# Mutating a nanobody against PqqD

The surface that this nanobody covered on coenzyme PQQ synthesis protein D (PqqD), from Bacillota, was largely helical, bordered by strands and loops. It mixed hydrophobic side chains with polar and charged ones.

Target sequence: MLDLTKKFQLKEEIVLRKIDSKCWALNIENGNQYRLNEVSYLILDSFRDASTVEEMIAIVKKEYAVDKERLIADCSLMIQTAVDKNILKEV

Starting nanobody: QVQLQESGGGLVQAGGSLRLSCAASGRTSGLDAMAWFRQTPGKEREFVAAISLSGGSTLYADSVKGRLTISRGNAKNTVSLQMNVLKPDDTAVYYCAAAELTDAGFTIYWGQGTQVTVSS

Folding the sequences together gives this model.
């Protein structure tokens, strides 16, 4: 469905935090912070080590019984958004 | 508030080409990514392609790889979908989407869609 073989990794300056039901990505180099929902948090968390899109999808589907169409939309747009924000890098 | 306007849809014969365009307007300065989805009646909306607006990184669905190309347009916050070697199976409503991530959260905006019909 997606380009399943592309690999991404969370950039080392990004800290993922989950406190009380609230999730953030924090860039410790420039101080930027981004609010995340739980699905987006899991997507980014799955890329702590370099991983393919296929591997990330497997992790997310294991934790959430979400509609496939919605998951694909969230994953594809979240990946490209995170790359644009320098949260993820393609490796 | 972001509004998306698709254009370029229409009727084309199999083997032909078509170029879709999508322009974002409104409060667009924070947009990070844009994408194309498509939907056939009675089926789920499926992902086609996505692009990072600043770096130009792309993702494609396997079913369209090599035939459909997403690119940033000449105008800011505009993307195109070049569609080559079209097949009847490519017939669908094509939707533009855009996304942004801020300290308030992750938001996806959707267009109204443009019809592409590929005749045999």

Numbering is sequential along each chain, with no antibody scheme. All structures and all verdicts on binding came from computation rather than measurement. Each variant was compared with its parent, the best design up to that point.

## I51P/D103S

This pair was predicted to bind more weakly than the start. P51 gained a backbone hydrogen bond to target Q80, but its CDR2 neighbours S52 and L53 lost theirs to target D84. Position 103, in CDR3, stayed peripheral. Proline may have distorted CDR2, and the parent was kept.

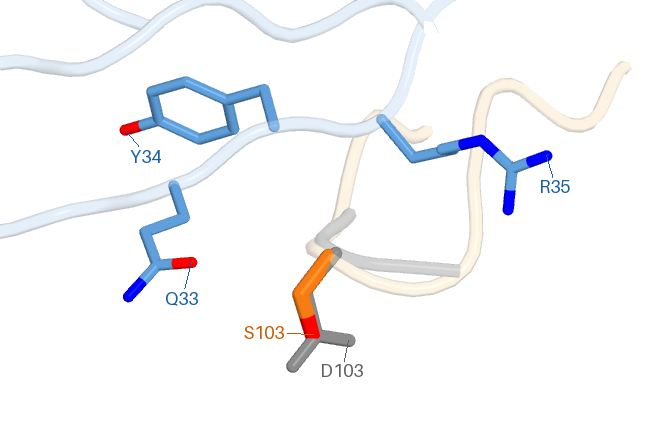
D103S near target Q33, Y34 and R35, with the old side chain gray, the new one orange and target residues blue. In every panel, a dashed line is a polar contact in that particular model; the discussion ignores those that don't recur across predictions.

## L31N/S57N/A99I/L101Y

Predicted affinity was far lower, and no reliable complex emerged. In the parent, S57 hydrogen-bonded to target Q80, A99 lay against target L77, and L101 against target Y34 and L36. Larger side chains may have crowded these sites, but no single mutation could be blamed.

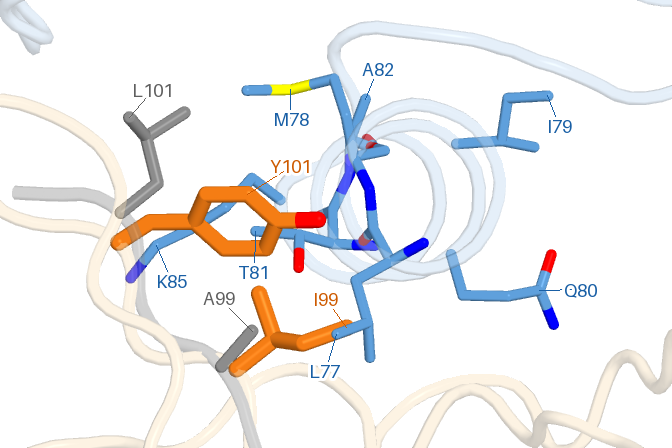
L101Y and A99I, overlaid on the earlier pose, near target L77 to A82 and K85.

## T102V

T102V was expected to hurt badly, leaving the binding mode uncertain. T102, in CDR3, had formed a backbone-to-backbone hydrogen bond with target R35. Valine has a similar shape and could make the same bond, so the contacts did not explain the loss.

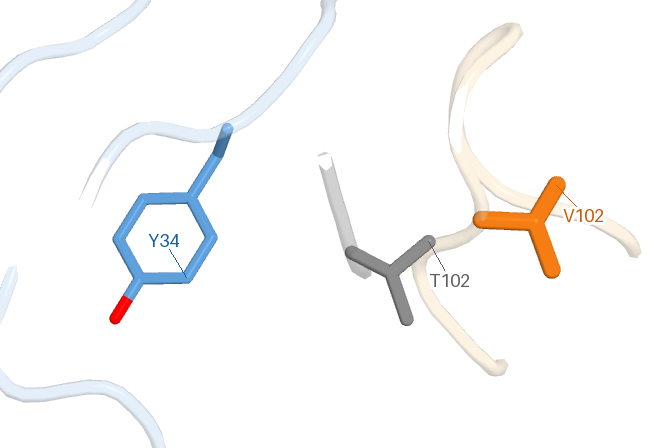
T102V, overlaid on the earlier pose, beside target Y34.

## S52V/I108N

The variant was predicted to bind much more weakly and could not be placed with confidence. Valine removed the hydroxyl that bonded to target D84, while asparagine put a polar group where I108 had met target L77. Either change could have been costly.

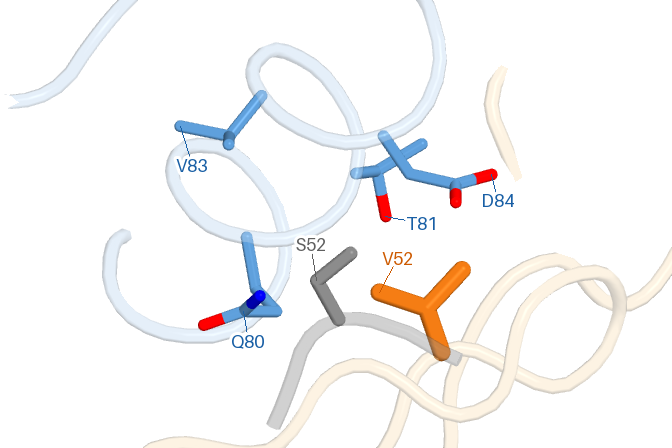
S52V near target Q80, T81, V83 and D84.

## S57R

Predicted affinity fell steeply, with no dependable model of the complex. S57 had held target Q80 through both backbone and side chain. Arginine was probably too long for this close approach, despite the acidic target E90 nearby.

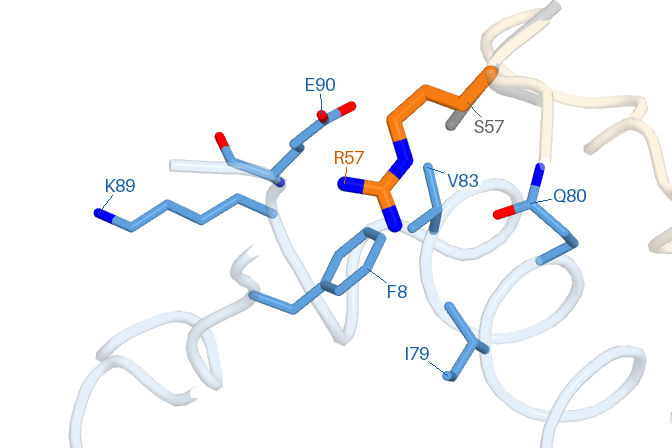
S57R, overlaid on the earlier pose, near target F8, Q80, V83 and E90.

## L101E/I108D

These mutations were expected to hurt greatly, and the docking became unreliable. Both CDR3 residues had covered hydrophobic groups on the target: Y34 and L36 for L101, and L77 for I108. Carboxylates are costly to shield from water, which may account for the result.

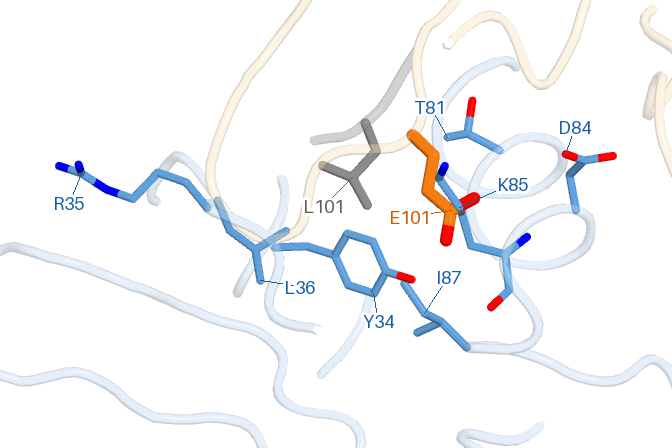
L101E, overlaid on the earlier pose, near target Y34, L36, D84 and K85.

## S57T

Predicted affinity was about the same, so the parent stayed. T57 kept the backbone hydrogen bond to target Q80 but lost the side-chain one. Binder A50 gained a bond to Q80 while L53 lost its bond to target D84, apparently an even trade.

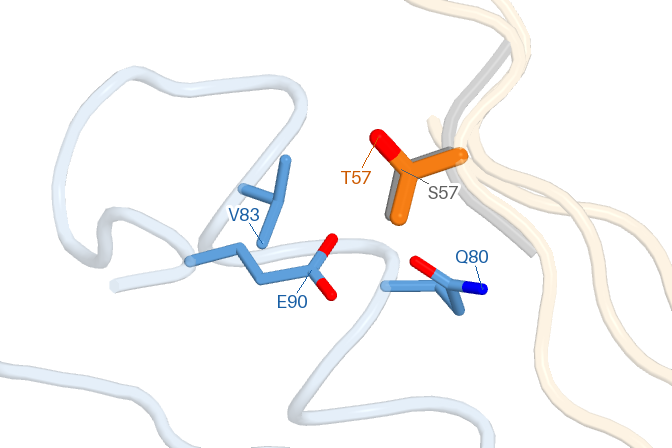
S57T near target Q80, V83 and E90.

## G30A/A35P/S54Q/F106V

Much weaker binding was predicted, with no trustworthy orientation. Valine shrank F106, which had spanned target L77, M78 and T81, and glutamine replaced a serine bonded to target D84. Proline at binder position 35 may also have disturbed its strand. These effects could not be separated.

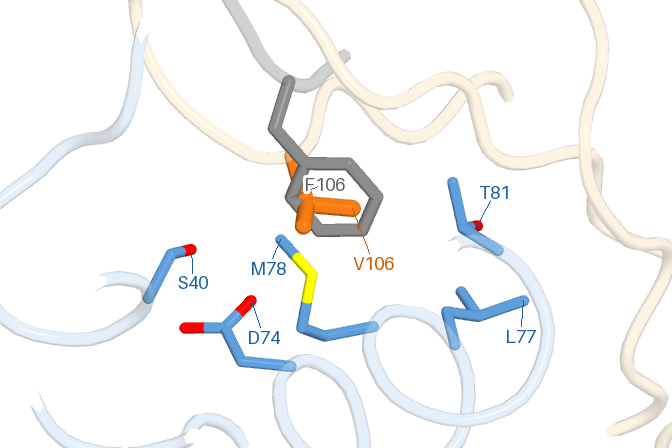
F106V, overlaid on the earlier pose, near target L77, M78 and T81.

## G55K/T102D

This variant was predicted to bind more tightly and became the parent. G55 had only grazed target D84, whereas K55 rested on target V83 and hydrogen-bonded to target N86. D102 preserved the backbone bond to target R35. The new contacts pointed to lysine, though it was not tested alone.

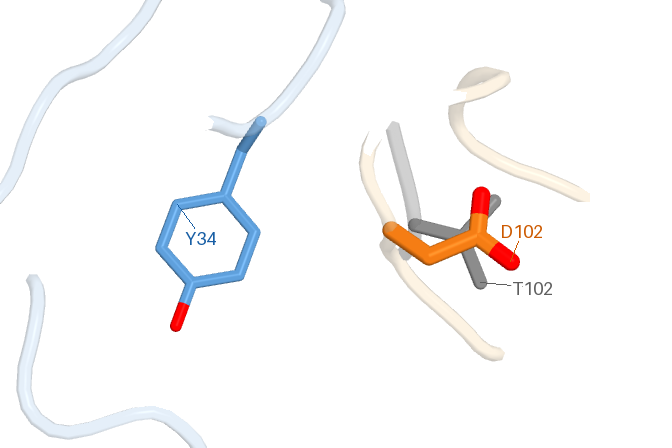
T102D beside target Y34.

## D32S

D32S was expected to help, and it was carried forward. In CDR1, D32 had formed a salt bridge with target K85 but sat close to the like charge of target D84. Serine gave up the bridge and hydrogen-bonded to D84 instead, so relief of repulsion plausibly outweighed the loss. Binder D103 also gained a backbone bond to target Q33.

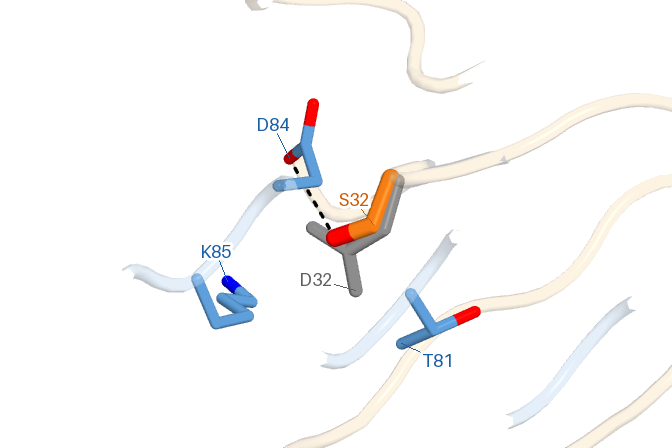
D32S near target T81, D84 and K85.

## A35L

Predicted affinity was far lower, and no convincing complex formed in the model. Binder A35 had sat directly against target L77. Leucine suited that hydrophobic neighbour chemically, but probably had no room.

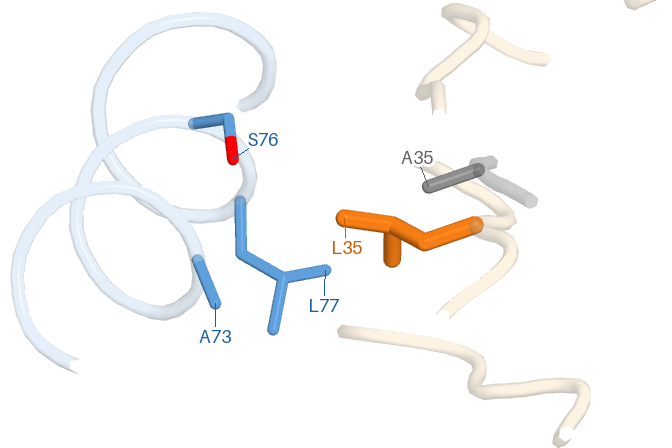
A35L near target A73, S76 and L77.

## A104S

This mutation was expected to make little difference and was not kept. Alanine and serine both merely brushed target R35, so the added hydroxyl gained no evident partner.

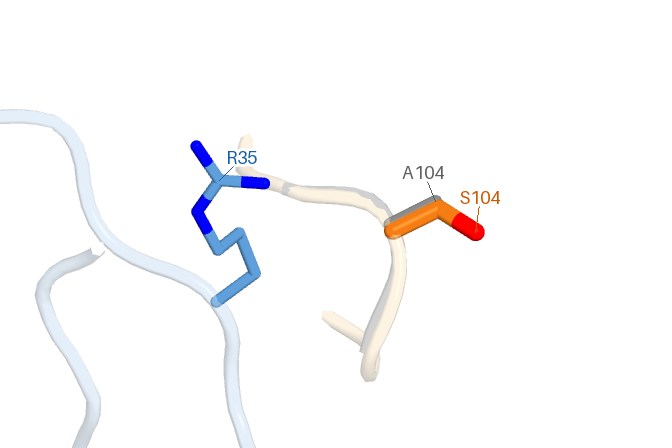
A104S beside target R35.

## S52Y/S54M/S57G/L59P

The variant was predicted to bind far more weakly, its placement unresolved. It removed the CDR2 hydroxyls bonded to target D84 and Q80, along with the leucine lying over target F8, S76, I79 and Q80. Together these changes probably dismantled the loop's hold.

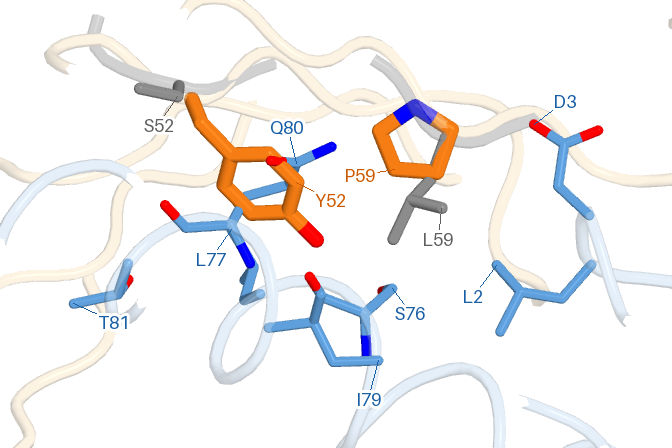
S52Y and L59P, overlaid on the earlier pose, near target D3, S76, I79 and Q80.

## S32D/S54R/K55R/D102T

Predicted affinity was lower, and the parent stood. R54 made a salt bridge with target D84 while approaching the like charge of target K85. R55 retained the contacts with target V83 and N86, and T102 the bond to target R35. D32 again placed an acid beside D84, a likely culprit given the earlier D32S result.

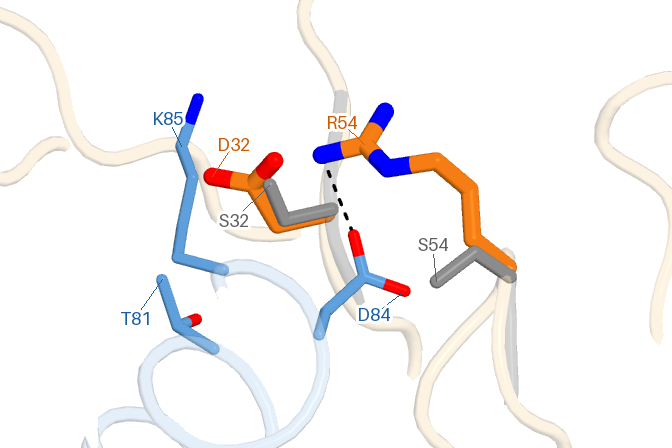
S32D and S54R near target T81, D84 and K85.

## A50N

Binding was predicted to be essentially unchanged, so A50 remained. Asparagine added hydrogen bonds to target Q80 and the backbone of target S76, but binder T58 and L59 lost contact with Q80. The gains and losses seemed to cancel.

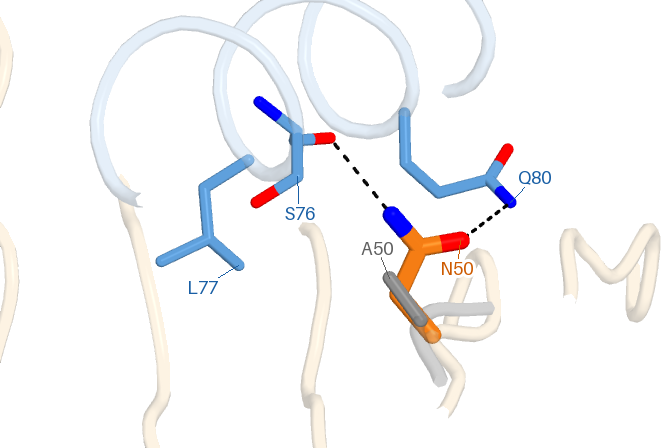
A50N near target S76, L77 and Q80.

## K55Y/L59V/A97D/F106W

This set was expected to hurt severely and gave no credible binding mode. It replaced the lysine bonded to target N86, shortened L59, put a charge near target L77 and enlarged F106 against the target helix. Any of these might have spoiled the fit.

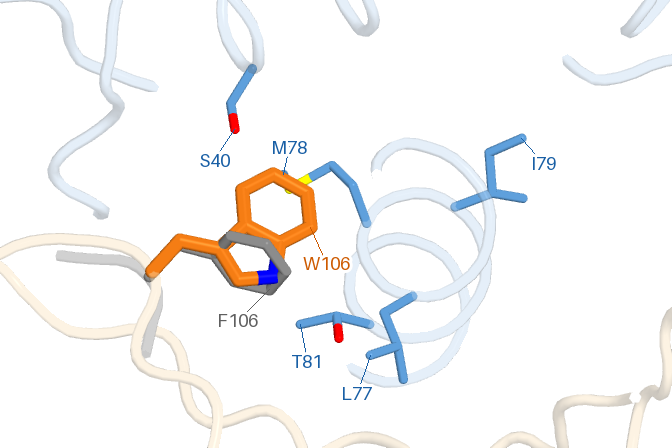
F106W, overlaid on the earlier pose, near target S40, L77, M78 and T81.

## D103S

Predicted affinity held about level, and the parent was retained. Serine kept the backbone-to-backbone bond with target Q33, which needs no particular side chain. This suggested that proline had caused the loss in I51P/D103S, although the parents differed.

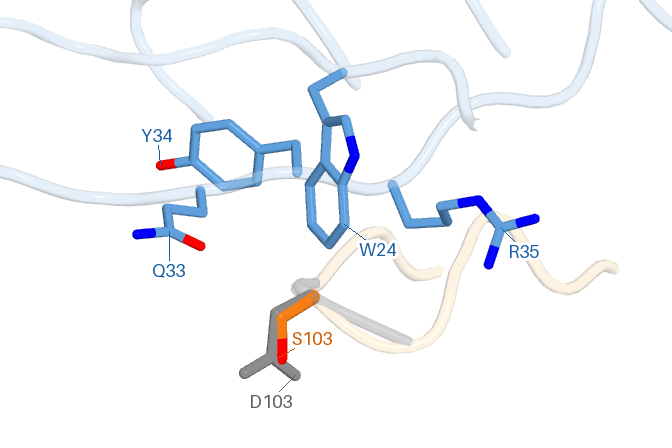
D103S near target W24, Q33, Y34 and R35.

## S54R/A99Q/D102T/I108T

Predicted affinity was higher, making this the new parent. R54 again formed a salt bridge with target D84, now with serine at binder position 32. Q99 kept alanine's contact with target L77 and added a hydrogen bond to target T81. T102 held the backbone bond to target R35, while T108 largely withdrew from L77. The new polar bonds were plausible contributors, but no mutation was isolated.

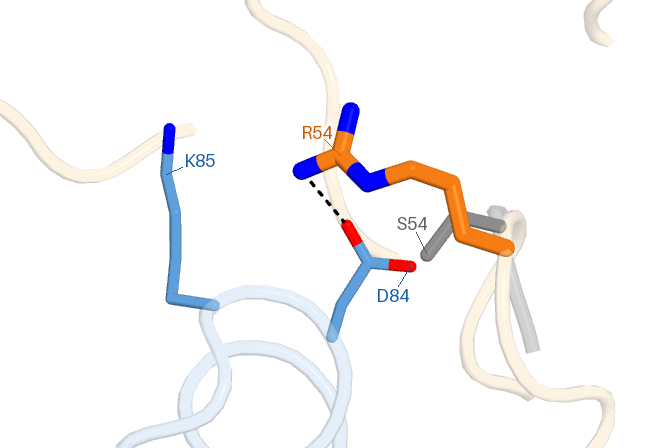
S54R near target D84 and K85.

## T58S

T58S was expected to be roughly neutral and was not adopted. Serine lost the side-chain hydrogen bond to target K6 but kept the backbone one, which apparently sufficed.

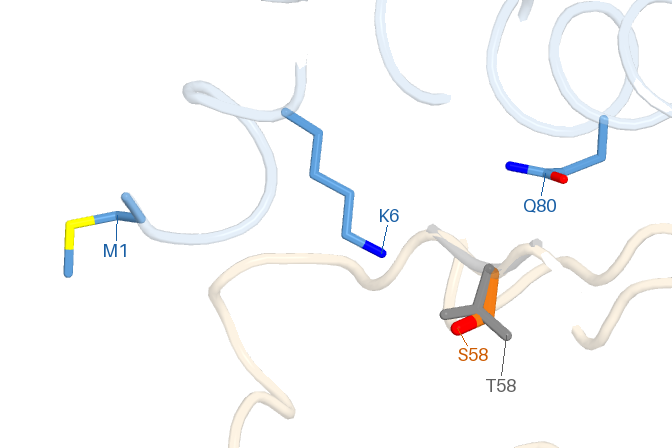
T58S near target M1, K6 and Q80.

## The best design overall

The best design carried D32S/S54R/G55K/A99Q/I108T, with position 102 back at threonine. It was predicted to bind far more tightly than the start, through a confidently modelled interface.

Final nanobody: QVQLQESGGGLVQAGGSLRLSCAASGRTSGLSAMAWFRQTPGKEREFVAAISLRKGSTLYADSVKGRLTISRGNAKNTVSLQMNVLKPDDTAVYYCAAQELTDAGFTTYWGQGTQVTVSS

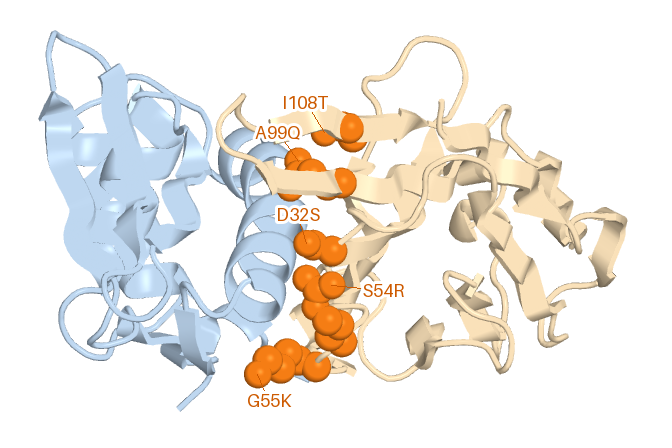
The final complex, with the target pale blue, the binder pale orange and side chains that differ from the start as orange spheres.

## What the predictions favor

The predictions favored hydrogen-bond donors and positive charge around target D84: serines at binder positions 32 and 52 and, in the best combination, arginine at 54. An acid at 32 was disfavored despite its salt bridge. Lysine at 55 extended the interface to target V83 and N86, while position 57, facing target Q80, accepted serine or threonine but not arginine.

Hydrophobic contact came from binder A35 against target L77, L59 over target F8 and I79, L101 against target Y34, and F106 over target M78. Position 35 appeared to need a small side chain. The other three were changed only in combinations, all with much lower predicted affinity, so keeping them is the cautious choice. Glutamine at 99 could touch target L77 while bonding to T81.

Binder positions 102 and 103 met target R35 and Q33 through their backbones. Threonine or aspartate suited 102, whereas valine did not, and positions 58, 103 and 104 tolerated serine. The main things to avoid appeared to be an acid beside target D84, bulk at binder positions 35 and 57 and, less certainly, proline in CDR2 or charge against the target's hydrophobic patches.